Our starting design was a nanobody of 121 residues, set against a Fido domain-containing protein from Microlunatus.

The target sequence was: MTLRDPGLLAGALARPATWAFGTEVYPGLHTKAAALCDAINHSHPLIDGNKRLSWVLTVLFYRRNGHDLATTPDDGEKFVLSVAAGHRELADIASWLEKHSHELPA

The nanobody began as: QVQLQESGGGLVQAGGSLRLSCAASGRTSSITAVGWFRQAPGKEREFVAAINLIGGSTNYADSVKGRFTISRDNAKNTVYLQMNSLKPEDTAVYYCAAASIESSGGLPDYWGQGTQVTVSS

Backbone model:
């Protein structure tokens, strides 16, 4: 993987924690995951491999928060392609991720 | 580009109510939050209220909590500020502002031209 712009990657990683006018822009786990996935696919911090990066980072985001994605690699790839193509609103991304995630045992 | 247009300002007696509207046009899909600011003569512009367009959470300045309510109508790309129990110190020009996905630090990217609210004693 080759970074096109480290600032774009840093910006995308920071997006879930964004505040505006004293309001949390992306409230809740699944909305934050959606914001991360969306940001990577649309800011293109890598020369290529941004779709794969977005999936890996989304999985890692869930795991850091005690969750995992319960889907096949094929379904995950189809999902990320739909995000990158601009076919999904953020709420739809969050809903899909919620349906396909589950809490990990303690 | 996003354009914001305020309406609903006017003259009202103390204790009265007004509802301000902020209609957004242009590339509105990138807007994540809308807020109201106000500026009285000789004073700095100050925050009044804001609403997050993604999760619907709100924030209010202490001076307006319990009296003002911000809400939205996504079908019309319009945000409202219901102002109740108005006081003379609420007299100001009220500005609508919006932050986009691309804004840095959550600062406003877009501003309306303002609408005058005058509260008489």
């Amino acid at each position: 993987m080759t970074l096109r712009d480290p600032g774009l990657l840093a910006g995308a990683l920071a997006r879930p924690a964004t505040w505006a006018f004293g309001t949390e822009v992306y409230p809740g786990l699944h909305t934050k995951a959606a914001a991360l996935c969306d940001a990577i696919n649309h800011s293109h911090p890598l020369i290529d491999g941004n779709k794969r990066l977005s999936w890996v980072l989304t999985v890692l985001f869930y795991r850091r928060n005690g969750h995992d994605l319960a889907t096949t690699p094929d379904d995950g790839e189809k999902f990320v392609l739909s995000v990158a193509a601009g076919h999904r609103e953020l709420a739809d991304i969050a809903s899909w991720l919620e349906k396909h995630s589950h809490e990990l045992p303690a | 580009q996003v354009q914001l247009q305020e309406s609903g300002g006017g003259l009202v007696q103390a204790g009265g109510s007004l509802r301000l509207s902020c209609a957004a046009s242009g590339r509105t899909s990138s807007i994540t939050a809308v807020g109201w600011f106000r500026q009285a003569p000789g004073k700095e512009r100050e925050f009044v209220a804001a609403i997050n367009l993604i999760g619907g959470s709100t924030n209010y300045a202490d001076s307006v909590k319990g009296r003002f309510t911000i809400s939205r109508d996504n079908a019309k790309n319009t945000v409202y500020l219901q102002m109740n129990s108005l006081k003379p110190e609420d007299t100001a020009v009220y500005y609508c502002a919006a932050a986009s996905i691309e804004s840095s630090g959550g600062l406003p990217d877009y501003w309306g031209q303002g609408t005058q609210v005058t509260v008489s004693s």

I number residues sequentially along each chain, without an antibody scheme. All the structures and outcomes here were computed, with predicted complexes judged at their interface, and nothing was measured.

The nanobody sat on a target loop. The target's Phe21 lay against binder residues Ala33 of CDR1, Phe37 of the framework, Ala50 of CDR2, and Ala99 and Pro108 of CDR3. Further along, binder Asn59 and Asn52 hydrogen-bonded to the loop's backbone, Thr32 leaned on target Val25, and Ile54 reached target Tyr26 and Leu90. Every swap was made in the binder, on the best design so far, which I call the parent sequence.

After Asn52→Gly and Gly55→Asp, both in CDR2, the predicted affinity was lower. Asn52 had hydrogen-bonded to the backbone of target Glu24 and Val25, while Gly55 had only grazed target Pro27. The mutant could not be placed reliably, but glycine has no side chain to make those bonds, so their loss was a plausible cause.

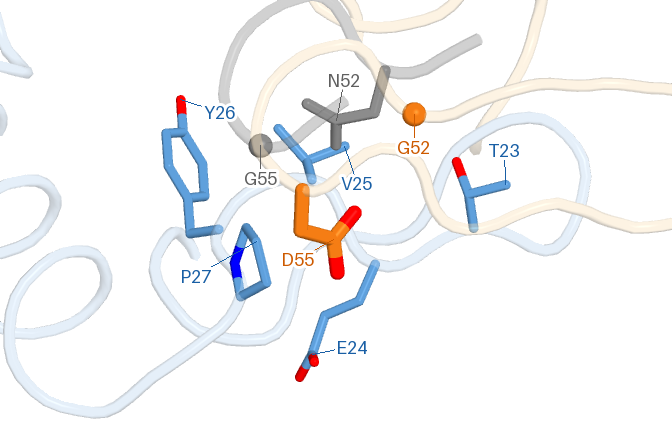
Asn52→Gly and Gly55→Asp near target Glu24, Val25 and Pro27, with old side chains gray, new ones orange and target residues blue. In every panel, a dashed line is a polar contact in that particular model; a bond that most other predictions lack is treated as absent in the text.

In simulations, the mutant with Gly35→Tyr in CDR1 and Ser57→Thr in CDR2 was predicted to bind less favorably than the parent sequence. Gly35 had sat at the edge of target Phe21, and Ser57 had brushed target Thr23 and Glu24. No dependable pose emerged. I suspected that tyrosine took up room needed by Phe21, though the pair could not be separated.

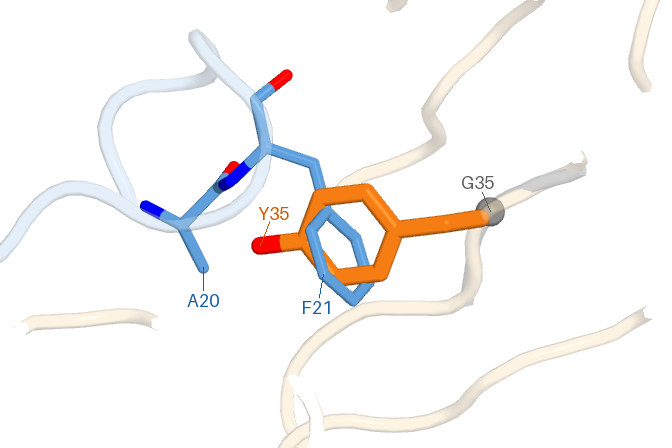
Gly35→Tyr, laid onto the earlier pose, beside target Ala20 and Phe21.

With Ala50→Gly and Thr58→Tyr in CDR2, the nanobody seemed, by prediction, to bind more strongly than the parent sequence. Position 50 lost most of its contact with target Phe21, but the binder's framework Phe47 now lay against that ring. Removing a methyl group may have let the two aromatics meet. Tyr58, like the threonine before it, only skimmed target Thr23. Both swaps were carried forward.

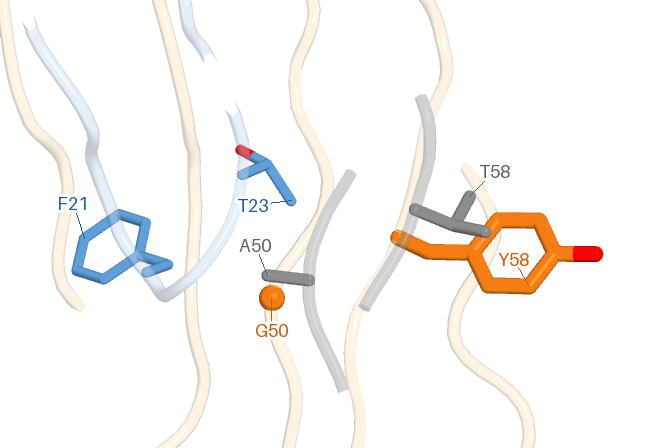
Ala50→Gly and Thr58→Tyr with target Phe21 and Thr23.

In the Asn52→Ser, Asn59→Asp mutant, the modelled association was stronger than in the parent sequence. Ser52 kept the packing and backbone hydrogen bond at target Val25 but let go of Thr23 and Glu24. Asp59 stayed against target Gly22, without asparagine's bond to the Phe21 backbone. Meanwhile, binder Ser57 gained hydrogen bonds to target Thr23 and the Glu24 backbone, and Ile54 replaced Thr32 against Val25. Perhaps the shorter serine let CDR2 settle closer. This became the parent sequence.

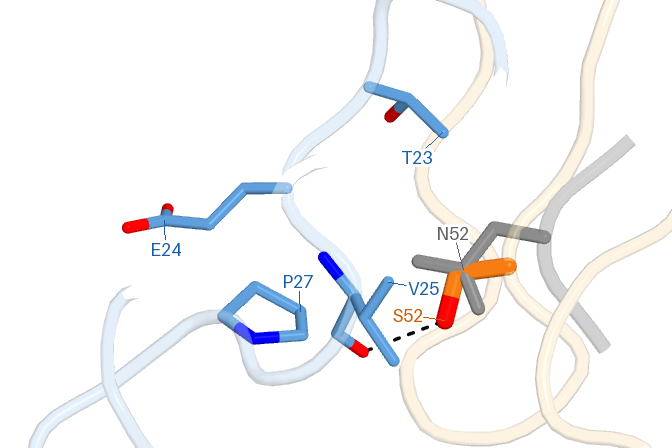
Asn52→Ser beside target Thr23, Glu24 and Val25.

Here's what Gly35→Leu and, in CDR3, Gly106→Phe did: they sharply lowered predicted affinity. The glycines had made only glancing contact, Gly35 with target Phe21 and Gly106 with target Thr18, Trp19 and Ala20. The mutant's position was uncertain, but a second large residue at 35 again suggested crowding.

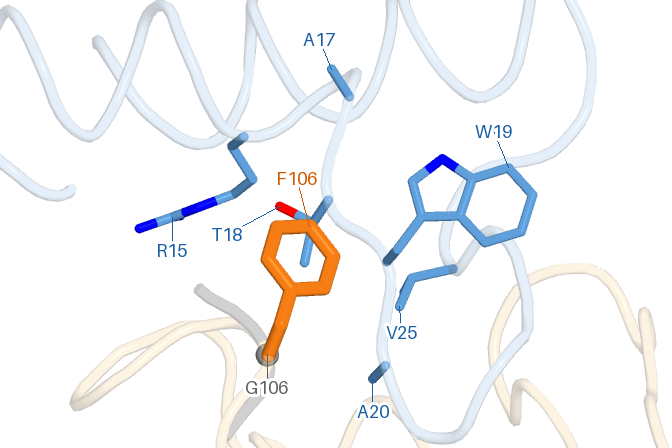
Gly106→Phe, laid onto the earlier pose, near target Thr18, Trp19 and Ala20.

After Ile54→Met in CDR2 and Ala97→Phe in CDR3, the computed affinity was much lower. Ile54 had nestled against target Val25, Tyr26 and Leu90, and Ala97 against Phe21. With no trustworthy pose, I could only infer that flexible methionine fitted the hydrophobic patch less well, or that the added ring obstructed Phe21.

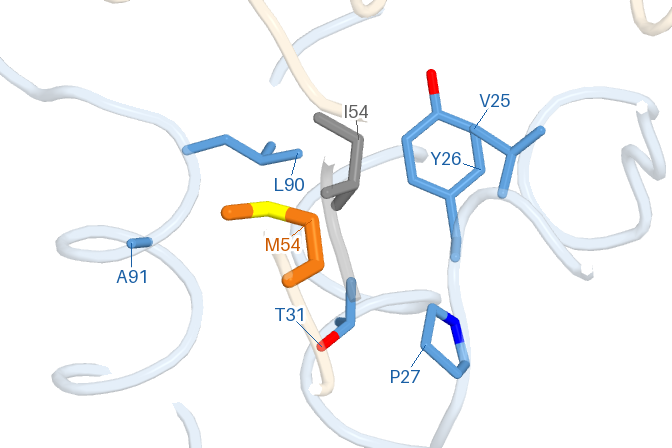
Ile54→Met among target Val25, Tyr26 and Leu90.

The mutant carrying Gly55→Ala and Pro108→Tyr was computed to bind less favorably than the parent sequence. Ala55 picked up contact with target Pro27, but Tyr108 made no lasting contact where proline had pressed on Phe21. Binder Ser52 also lost its packing on target Val25, and Tyr58 lost a backbone hydrogen bond it had formed to target Thr23. The losses apparently outweighed the one gain.

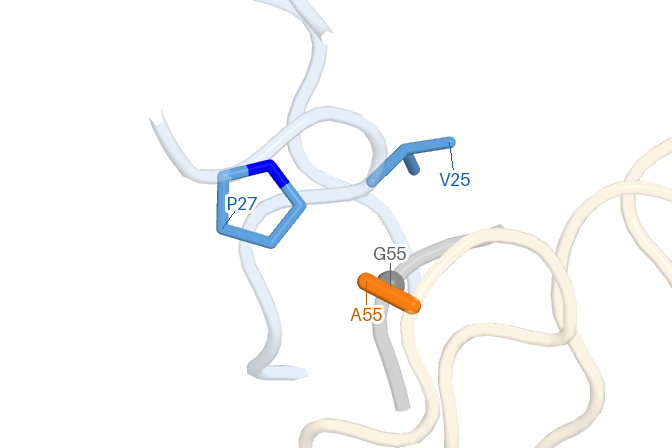
Gly55→Ala next to target Val25 and Pro27.

With Ser52→Thr and Tyr58→Glu, the model suggested far weaker binding than for the parent sequence. The old residues had hydrogen-bonded to target Val25 and Thr23, respectively, and the new complex was too uncertain to read. Threonine keeps the hydroxyl, but its branching may have fitted poorly, or glutamate may have been unwelcome near the target's acidic Glu24.

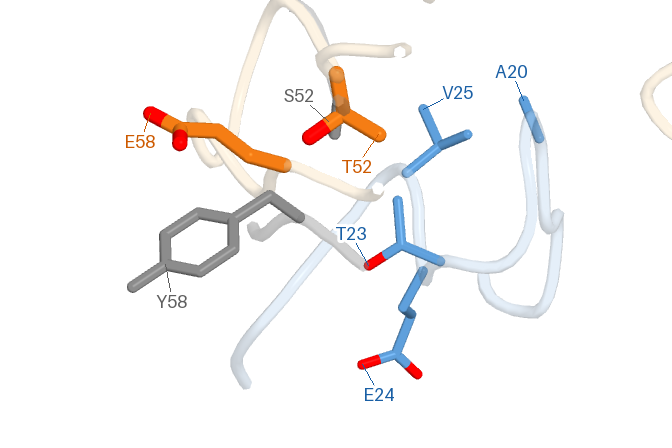
Ser52→Thr and Tyr58→Glu with target Thr23, Glu24 and Val25.

In the Gly35→His, Gly55→Asp mutant, the predicted interaction was far weaker than in the parent sequence. Gly35 had bordered target Phe21, and Gly55 target Val25 and Pro27. No convincing pose was found. Histidine plausibly crowded Phe21, while aspartate may have brought charge too near nonpolar side chains.

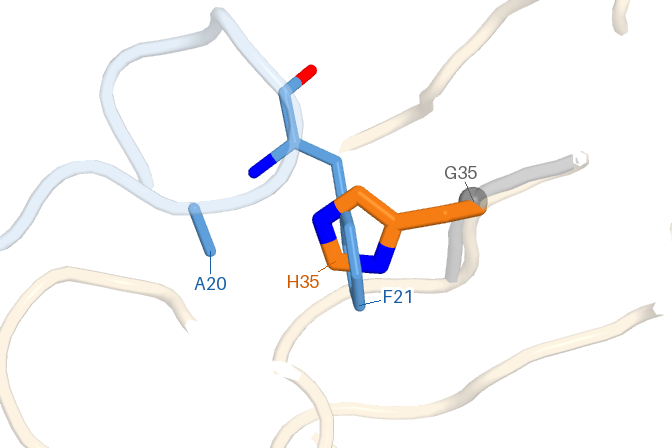
Gly35→His, laid onto the earlier pose, beside target Ala20 and Phe21.

What did Ile51→Arg and Ser57→Gln do in CDR2? They cut predicted affinity steeply. Arg51, like isoleucine, hardly met target Thr23. Gln57 kept the bond to the target's Glu24 backbone and reached Pro27, but lost serine's bond to Thr23. Binder Tyr58 lost its own bond to Thr23, and Ser52 its packing on Val25. Glutamine may have been too long, or arginine may have unsettled the strand.

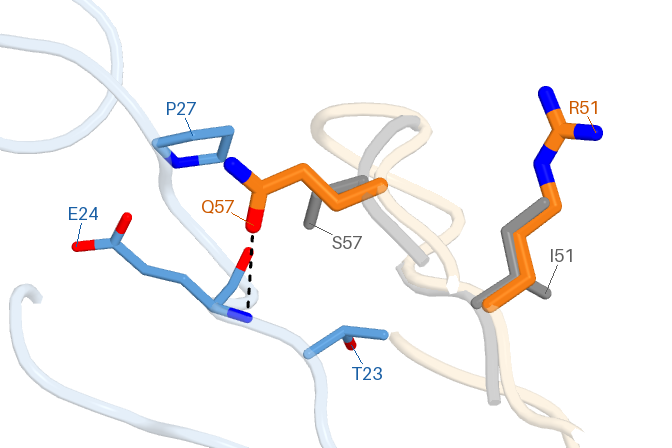
Ser57→Gln and Ile51→Arg near target Thr23, Glu24 and Pro27.

After Ala33→Leu, Gly50→Pro and Asp59→Asn, the expected affinity was much lower. Ala33 and, more faintly, Gly50 had flanked target Phe21, while Asp59 had rested on Gly22. The mutant had no reliable placement. Asparagine had been tolerated at 59 earlier, so I leaned toward blaming leucine's bulk or proline's backbone constraint.

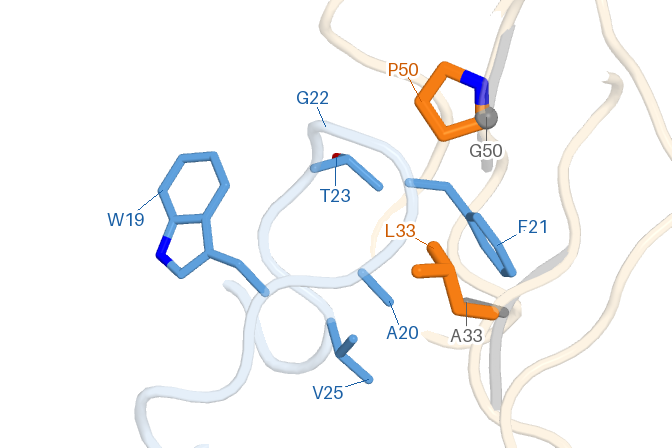
Ala33→Leu and Gly50→Pro, laid onto the earlier pose, around target Phe21, Gly22 and Thr23.

In simulations, the mutant combining Gly35→Phe, Ile51→Phe and Gly105→Asp was predicted to bind far less favorably than the parent sequence. The old residues had only brushed the target, at Phe21, at Thr23, and at Thr18 and Trp19, respectively. Those slight contacts explained little, and the new pose was unresolved, although bulk at 35 was again a suspect.

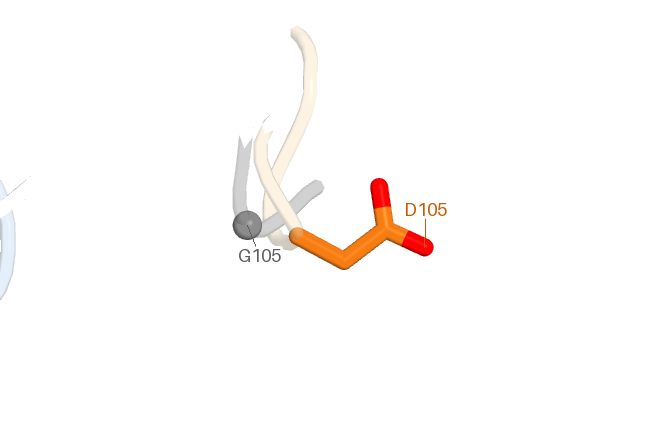
Gly105→Asp, laid onto the earlier pose, with no target residue close enough to be drawn.

The Ala33→Gly, Asp59→Met mutant appeared in the model to bind much less strongly than the parent sequence. It gave no credible pose. Glycine removed the methyl group that had touched target Phe21, and methionine put a long nonpolar chain where aspartate had met target Gly22. Either could have spoiled the fit.

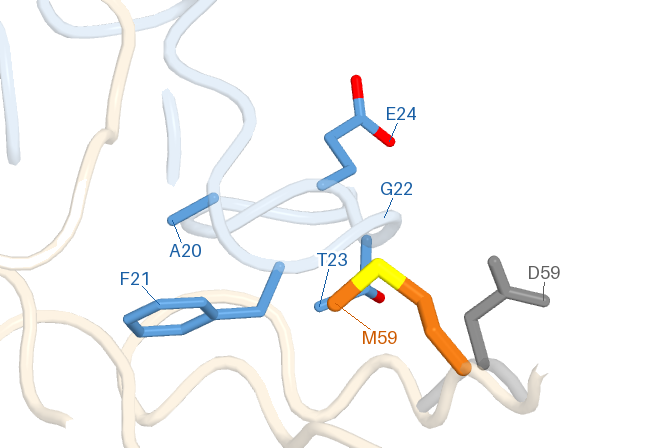
Asp59→Met, laid onto the earlier pose, near target Phe21, Gly22 and Thr23.

With Ala33→Leu, Ala98→Pro and Ile101→Val, the computed association was far weaker than in the parent sequence. Both alanines had adjoined target Phe21, Ala98 only marginally, and Ile101 had lain against target Arg15. The new arrangement was unclear. Leucine may have overfilled the pocket, proline distorted the base of CDR3, or valine shortened its reach.

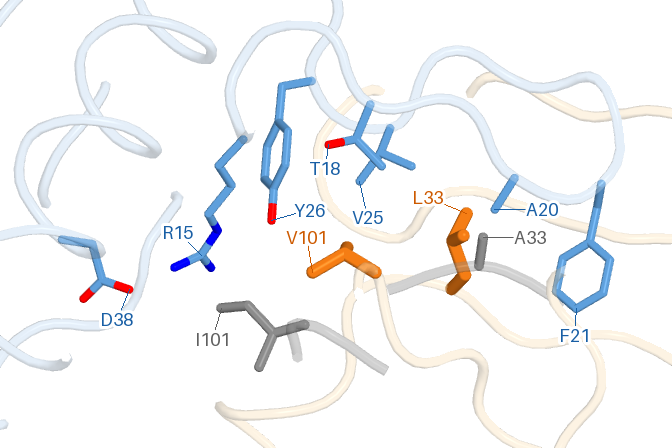
Ile101→Val and Ala33→Leu with target Arg15, Ala20 and Phe21.

Here's what came of Ala33→Met and Pro108→Val: predicted affinity fell a long way. Both old residues had lined the space around target Phe21, and the mutant could not be positioned with confidence. Methionine and valine are hydrophobic too, so I inferred that shape mattered here as well as greasiness.

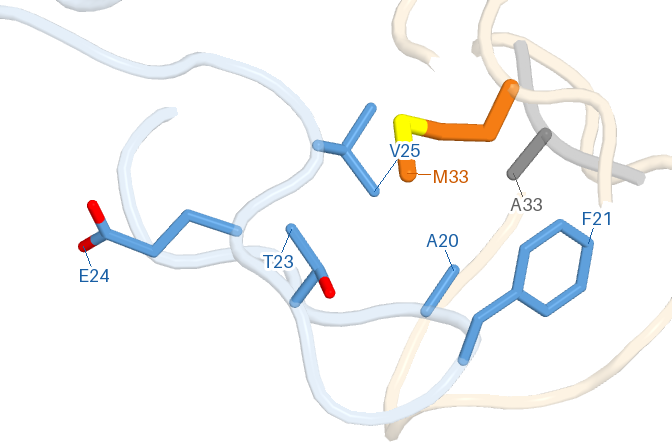
Ala33→Met beside target Ala20 and Phe21.

After Ser57→Thr, Ala99→Val and Gly106→His, the predicted affinity was higher. Thr57 kept serine's hydrogen bonds to target Thr23 and the Glu24 backbone and added packing on Pro27. Val99 held on to target Phe21 and also reached Ala20. His106 made no persistent contact where glycine had skimmed the loop. Modest growth at 57 and 99 probably helped, though neither was isolated, and the earlier setback with Thr57 now looked more attributable to Tyr35. All three swaps were kept.

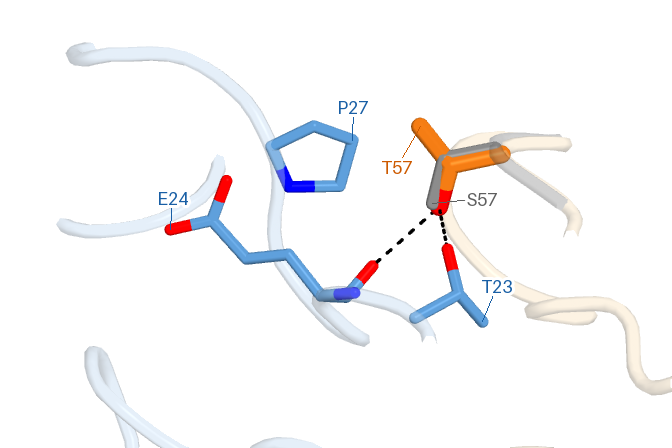
Ser57→Thr with target Thr23, Glu24 and Pro27.

That mutant was the best overall, predicted to bind far better than the start, although its interface was only moderately certain. It carried Ala50→Gly, Asn52→Ser, Ser57→Thr, Thr58→Tyr, Asn59→Asp, Ala99→Val and Gly106→His.

Its sequence was: QVQLQESGGGLVQAGGSLRLSCAASGRTSSITAVGWFRQAPGKEREFVAGISLIGGTYDYADSVKGRFTISRDNAKNTVYLQMNSLKPEDTAVYYCAAVSIESSGHLPDYWGQGTQVTVSS

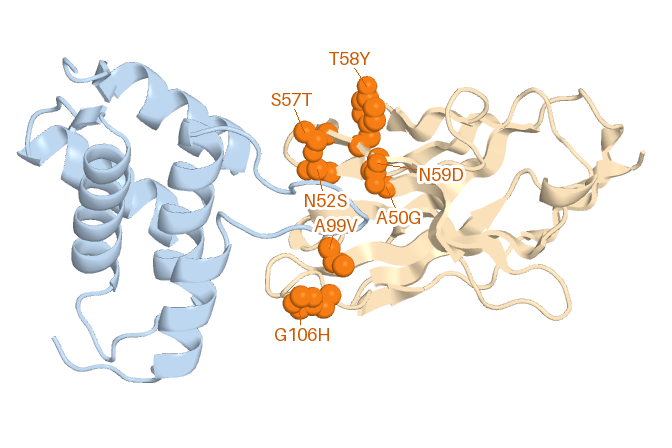
The whole final complex, target pale blue and binder pale orange, with side chains that differ from the start as orange spheres.

So what did this target want? Above all, the predictions favored a snug hydrophobic pocket for its Phe21, with aromatic binder residues at 37 and 47, alanine at 33 and 97, valine at 99, proline at 108, and glycine leaving room at 35 and 50.

Along the rest of the loop, they favored short polar binder side chains: Ser52 and Thr57 for hydrogen bonds to the target's Thr23, Glu24 and Val25, and Asp59 against its Gly22. The backbone of binder Tyr58 also bonded to Thr23. Hydrophobic Ile54 covered target Val25, Tyr26 and Leu90, and the backbone of Ile101 reached target Arg15.

The predictions argued against bulk at 35 or 97, any of the tested replacements for Ala33 or Pro108, and long side chains at 57 or 59. Since swaps always came in groups, those warnings remained inferences. What the models favored was room for the target's ring, with small additions that preserved the hydrogen bonds beside it.